User: The target is a CDI immunity protein domain-containing protein, possibly just one domain of it. Where does this nanobody sit on it?

Target: MTNNIQWLKKIEKKLIENDGGDLYSLLEIMYKEQKMNFLQFLYDASKGIGCSPSEGCGYALDQDRDNPEEFDEVSFMFGDYESSTISPPKFVELMQIISNSYIEAHPKDKDSIEFYMNKLRERYSK

Starting nanobody: QVQLQESGGGLVQAGGSLRLSCAASGNLFGVYEMGWYRQAPGKEREFVAGIRSSGKTKYADSVKGRFTISRDNAKNTVYLQMNSLKPEDTAVYYCAVKKFRFRGDPGKSSYWGQGTQVTVSS

Modelled complex:
């Protein structure tokens, strides 16, 4: 596992300015926990599957609840409770920003990232 | 595992008020909604009110404007203020929480209290 997440750090300000601060924090925690795999993260998201990379930290998408059809917000947990939410279209927007930076640093993954981003847009953007 | 303890039910005359409380304990990670459901004799359990961790609320049409849900995150407690009570509000009221389930989590997606009786006399 590489220790270089400069591709993510360089867009920190852009993410925070677009309501992406909690998403940035989640990814940073995943890196610190040596669990960063952005390709897998995006693949899971395209299937509506969130994660909990460490105790007291996680985010949830539609398949993480028993009634996925009632899904209306992407939820972030830092602590015991759902601490913040963003809309599904906002989540797609943020993931595109992150994906663009990831592709720049990992050009061999471009086709996979673009495919999963298309699936994510199909799932959460109308 | 989540434990829920309801209180505040009772007998009240039509037009009166009651306040229900529900204290939650145990593993609360991933709880995203707390709420109230009710079941009258011979009827199916129905949604009454819910509150997201963010504070966003929702209500059944039959109680909107008369009932108010709120929460105290420091006490892990949700409240239902019931005003302008009608005989039709007579039911057992159940506290419920909804919880996200992540891969490998052995827990349940929802937990329920044992219920508290509310009786509204005409």
């Amino acid at each position: 596992m590489t220790n270089n997440i400069q591709w993510l750090k360089k867009i920190e300000k852009k993410l925070i300015e677009n309501d992406g601060g909690d998403l940035y924090s989640l990814l940073e925690i995943m890196y610190k926990e040596q669990k960063m795999n952005f390709l897998q993260f995006l693949y899971d998201a395209s299937k509506g599957i969130g994660c909990s990379p460490s105790e007291g930290c996680g985010y949830a998408l539609d398949q993480d609840r028993d009634n996925p059809e009632e899904f209306d917000e992407v939820s972030f947990m830092f602590g015991d409770y759902e601490s913040s939410t963003i809309s599904p279209p906002k989540f797609v927007e943020l993931m595109q920003i992150i994906s663009n930076s990831y592709i720049e640093a990992h050009p061999k993954d471009k086709d996979s990232i673009e495919f999963y981003m298309n699936k994510l847009r199909e799932r959460y953007s109308k | 595992q989540v434990q829920l303890q309801e209180s505040g039910g009772g007998l009240v005359q039509a037009g009166g008020s009651l306040r229900l409380s529900c204290a939650a304990s145990g593993n609360l990670f991933g709880v995203y909604e707390m709420g109230w459901y009710r079941q009258a004799p011979g009827k199916e359990r129905e949604f009454v009110a819910g509150i997201r961790s963010s504070g966003k609320t929702k209500y059944a049409d039959s109680v909107k404007g008369r009932f108010t849900i709120s929460r105290d995150n420091a006490k892990n407690t949700v409240y239902l203020q019931m005003n302008s009570l009608k005989p039709e509000d007579t039911a057992v009221y159940y506290c419920a929480v909804k919880k996200f389930r992540f891969r490998g989590d052995p827990g349940k997606s929802s937990y329920w209290g044992q219920g508290t009786q509310v009786t509204v006399s005409s």

Expert: The site combines small or nonpolar target residues, including G56, C57, A60 and M77, with acidic ones, including D64, D66, E70, D72 and E73. The basic R65 lies among the acids. All structures here are predicted, and every binding outcome is computed from them rather than measured. Numbering is sequential along each chain and follows no antibody scheme.

User: What do Y32N in CDR1 and F102A in CDR3 do?

Expert: This variant is predicted to impair binding severely. Binder Y32 originally rests against target R65 and E82, while F102 lies against target G50, C51, S52, Y59, A60, D64 and M77. Removing both rings plausibly sacrifices much of that packing, but no reliable pose emerges to show new contacts. The starting design stays.

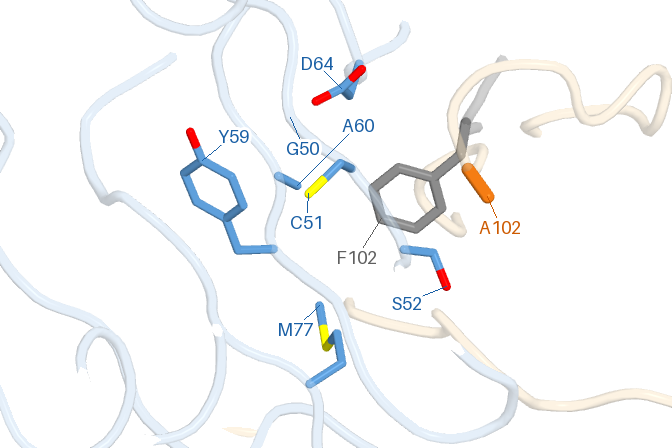
F102A near target C51, Y59 and A60, with the old side chain gray, the new one orange and target residues blue. The close-ups each come from a single predicted structure, whose polar contacts are dashed; the discussion ignores those that don't recur across predictions.

User: And R52S in CDR2 with F100L in CDR3?

Expert: The pair is expected to reduce affinity greatly and is dropped. Binder R52 forms salt bridges with target D72, E73 and E82, which serine cannot do, and F100 covers target A60, D64, S75 and M77. The variant's placement is uncertain, and either edit could be responsible.

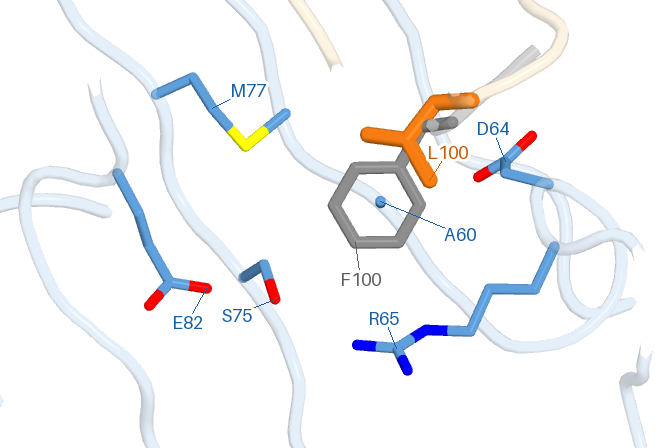
F100L beside target A60, D64, S75 and M77.

User: What about Y32F with S53T in CDR2?

Expert: These edits are predicted to improve binding, giving the best design so far. F32 keeps the ring against target R65, though both edited positions lose contact with target E82. Binder R52 and K98 also come near the like-charged R65. The contacts do not explain the gain.

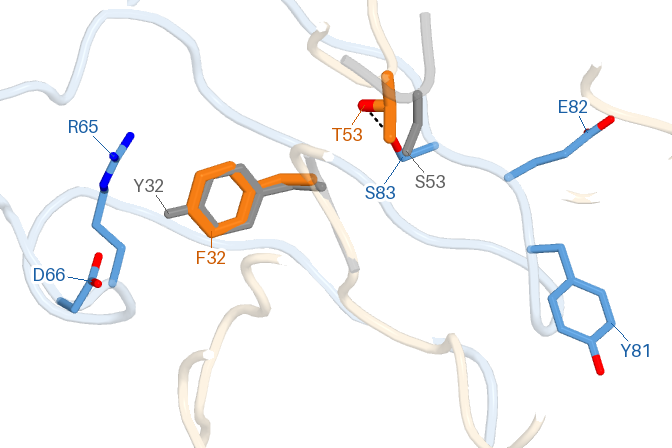
Y32F and S53T with target R65, Y81 and E82.

User: From there, how do F32N and F102L fare?

Expert: They are computed to be unfavorable, so both phenylalanines stay. N32 hydrogen-bonds to target R65 and touches E82, but L102 retains only target D64 from the broad patch the ring covers. That lost packing may outweigh the added polar contact.

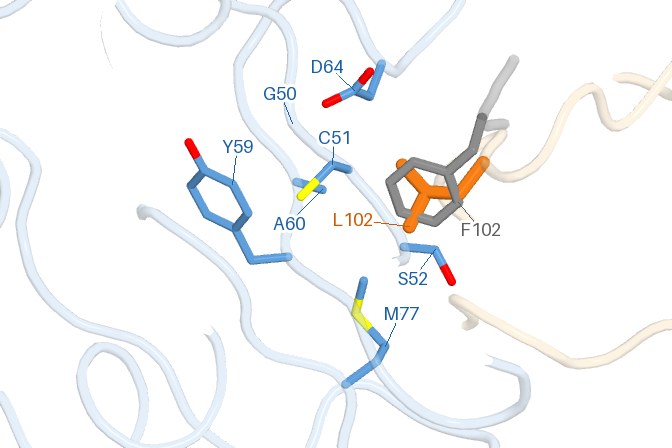
F102L among target C51, Y59, A60 and D64.

User: What happens with G30F in CDR1 and S109L in CDR3?

Expert: This variant is predicted to boost binding and becomes the best design so far. Glycine only grazes target M77, whereas F30 lies across target S52, G56, C57 and M77. Neighboring binder F29 trades target C57 and M77 for E55 and G79. L109 keeps serine's contact with target D66 and adds R65. Burying more surface probably helps, although the two edits' shares cannot be separated.

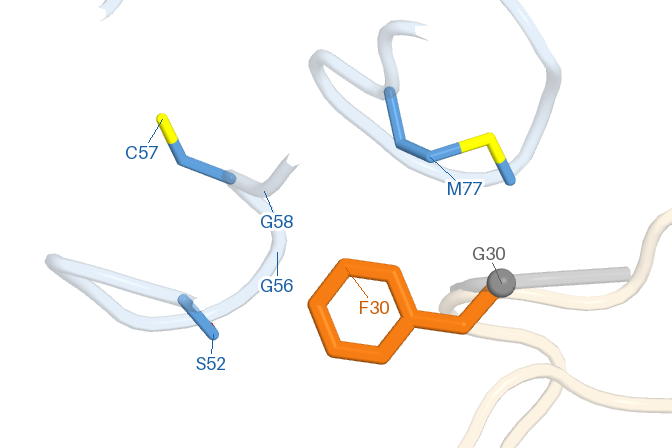
G30F beside target S52, G56, C57 and M77.

User: How about F32Y with R103G in CDR3?

Expert: Together they are expected to reduce affinity sharply, and neither is kept. Y32 hardly reaches target R65, and the salt bridge from binder K98 to target D66 disappears. Position 103 has no consistent target contact before or after. Glycine might loosen the loop, and losing a positive charge might matter near an acidic site, but both ideas are inferences.

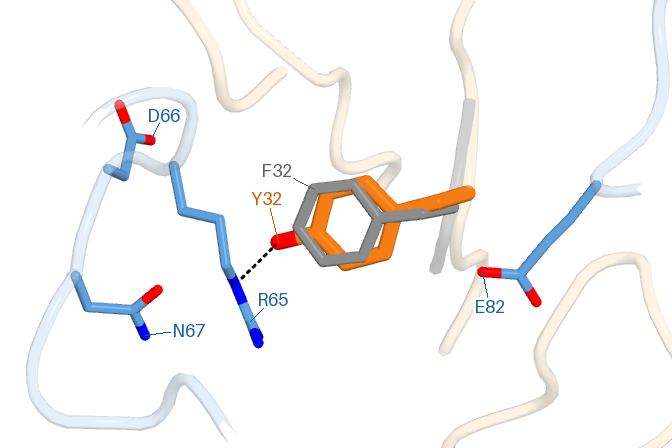
F32Y near target R65, D66 and N67.

User: And F32K with L109I?

Expert: That combination is predicted to diminish binding and is set aside. K32 gains a salt bridge to target D66 but puts its positive charge beside target R65. I109 still touches D66 while losing leucine's contact with R65. Repulsion and poorer packing around that arginine could both contribute.

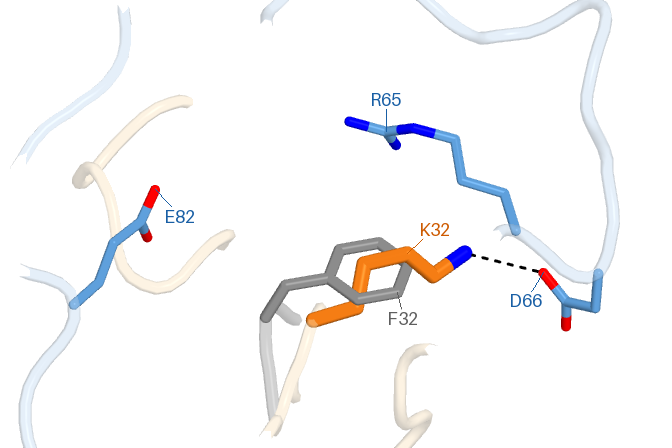
F32K beside target R65, D66 and E82.

User: What do K98R and F100Y, both in CDR3, do?

Expert: They are expected to enhance affinity, making this the best design so far. R98 keeps lysine's salt bridge to target D66 and adds one to E70, despite lying near R65. Y100 preserves the ring's packing against target A60, D64, R65, S75 and M77 and adds a hydrogen bond to S75. Arginine's broad charged group and tyrosine's hydroxyl both seem to extend an existing fit.

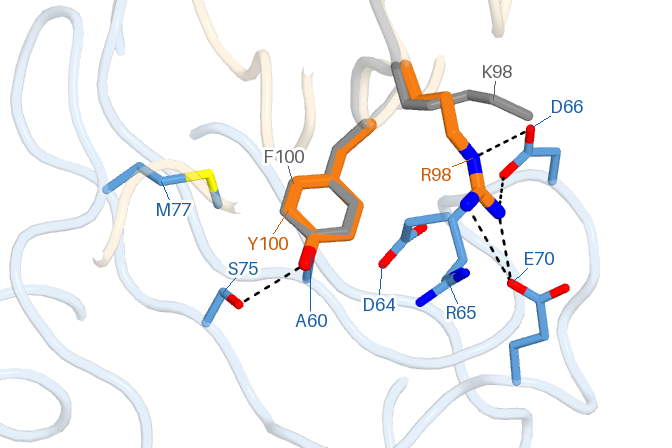
F100Y and K98R with target D66, E70, S75 and M77.

User: On that background, what about F32Y and L109M?

Expert: The pair is computed to be unfavorable and is not carried forward. Y32 stays against target R65 and adds hydrogen bonds to D66 and N67, while M109 meets target R65 and D66 as leucine does. These contacts offer no clear cause, though new hydrogen bonds need not repay the cost of displacing water.

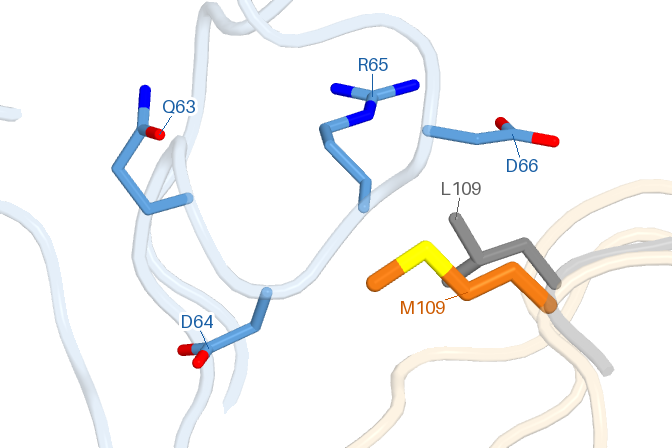
L109M near target R65 and D66.

User: How do K99L and Y100F in CDR3 compare?

Expert: They are predicted to impair binding greatly, so K99 and Y100 remain. F100 loses the hydrogen bond to target S75 and the contact with D64, and binder F30 loses target G56, C57 and M77. Position 99 only brushes D64 either way. Since earlier designs accommodate F100, the missing hydroxyl may be only part of the cause.

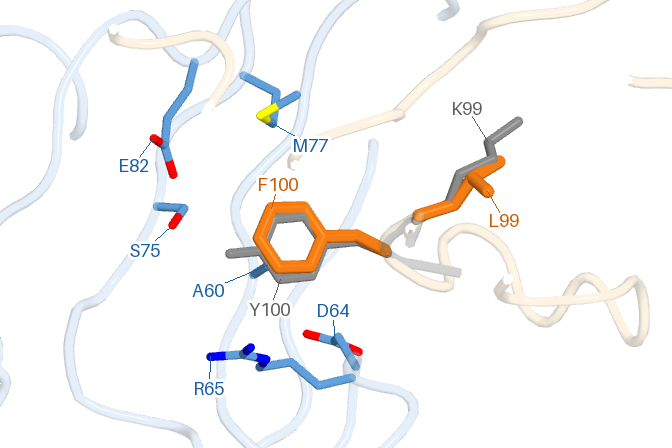
Y100F and K99L with target A60, D64 and S75.

User: What about F32M with F102Y?

Expert: This variant is expected to reduce affinity and is dropped. M32 scarcely meets target R65. Y102 keeps target S52 and hydrogen-bonds to the G56 backbone, but gives up G50, C51, Y59, A60 and D64, suggesting that the hydroxyl does not fit where phenylalanine sits. Binder R52 also loses its salt bridges to target D72 and E73.

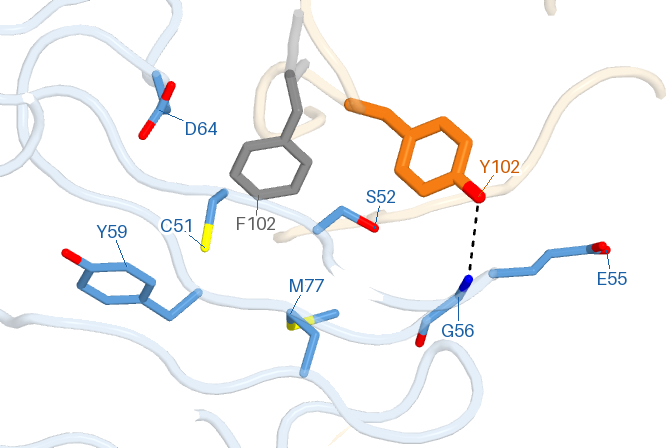
F102Y among target S52, G56, Y59 and D64.

User: And Y100M with F102L?

Expert: These edits are computed to be strongly unfavorable, and both rings stay. M100 keeps target A60, R65 and M77 but loses D64 and S75, while L102 reaches only target A60 and D64. Binder F29 and F30 lose some packing too. Nonpolar side chains apparently need the breadth of a ring to cover this surface.

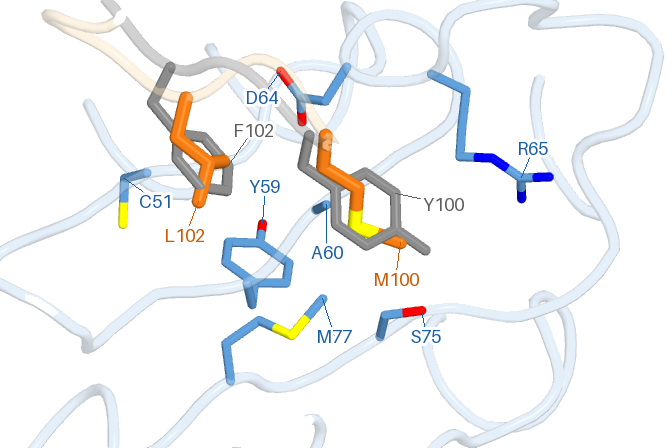
F102L and Y100M beside target Y59, A60, S75 and M77.

User: What follows from F32L with K58T in CDR2?

Expert: They are predicted to diminish binding markedly and are discarded. L32 still contacts target R65, although binder L109 no longer does. T58 loses lysine's salt bridge to target E70 and finds no lasting replacement. The missing charge pair is a plausible cause, but the lost ring may also count.

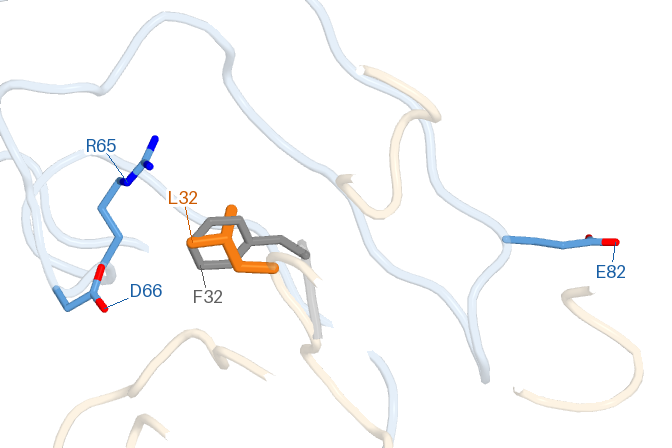
F32L near target R65, D66 and E82.

User: How about R52H and R98L?

Expert: This pair is expected to reduce affinity greatly, so the arginines remain. R52 pairs with target D72 and E73, and R98 with target D66 and E70. Histidine is shorter and mostly neutral, and leucine is uncharged, so those salt bridges would probably vanish. The variant cannot be placed reliably enough to check.

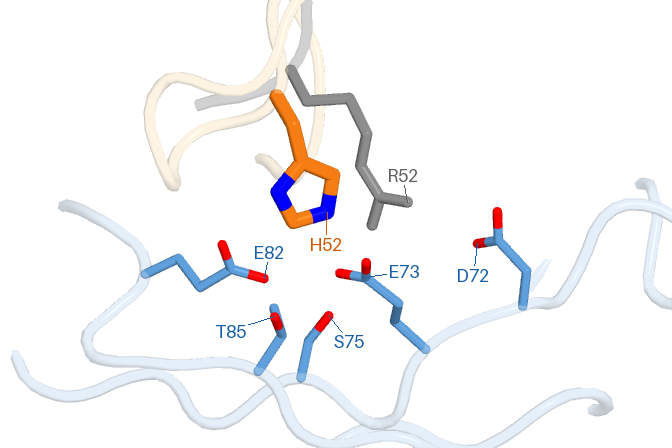
R52H beside target D72, E73 and E82.

User: And F29G with F30S in CDR1?

Expert: They are predicted to impair binding severely and are not kept. F29 lies against target E55, G56, G79 and D80, and F30 against target S52, G56, C57 and M77. Neither small replacement maintains any contact. Binder R52 also loses its salt bridges, suggesting that these rings help position the wider interface.

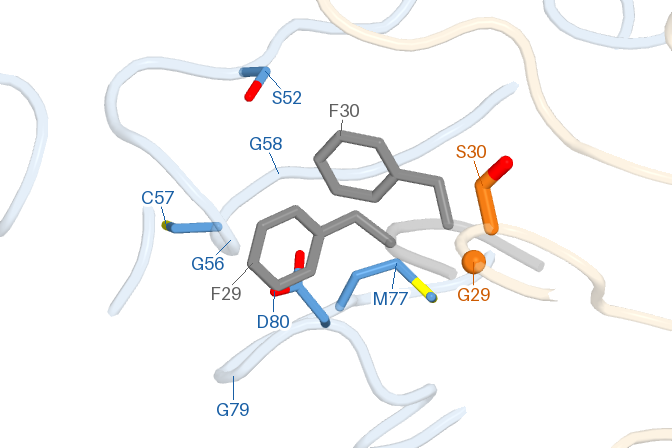
F30S and F29G with target G56, C57, M77 and D80.

User: Which design is best overall?

Expert: The one carrying G30F, Y32F, S53T, K98R, F100Y and S109L, which together are predicted to improve binding greatly over the start, with a confidently modelled interface.

Final nanobody: QVQLQESGGGLVQAGGSLRLSCAASGNLFFVFEMGWYRQAPGKEREFVAGIRTSGKTKYADSVKGRFTISRDNAKNTVYLQMNSLKPEDTAVYYCAVRKYRFRGDPGKLSYWGQGTQVTVSS

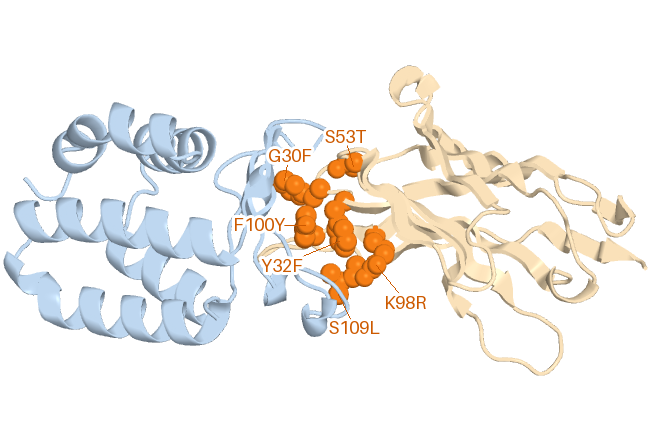
The whole final complex, with the target pale blue, the binder pale orange and side chains that differ from the start as orange spheres.

User: So what does this target want from a binder?

Expert: The predictions favor aromatic packing combined with positive charges facing the target's acids, though paired edits leave each residue's share uncertain. Binder F29 and F30 cover the surface around target G56, Y100 lies on target M77 and hydrogen-bonds to S75, and F102 fits against target C51, Y59 and A60. Long basic side chains suit binder positions 52, 58 and 98, which between them reach target D66, E70, D72 and E73. Beside target R65, the preference is for uncharged F32 and L109.

The predictions argue against shrinking the rings, removing those basic residues, placing lysine at 32, or adding hydroxyls indiscriminately: the favored pattern has tyrosine at 100 but phenylalanine at 32 and 102.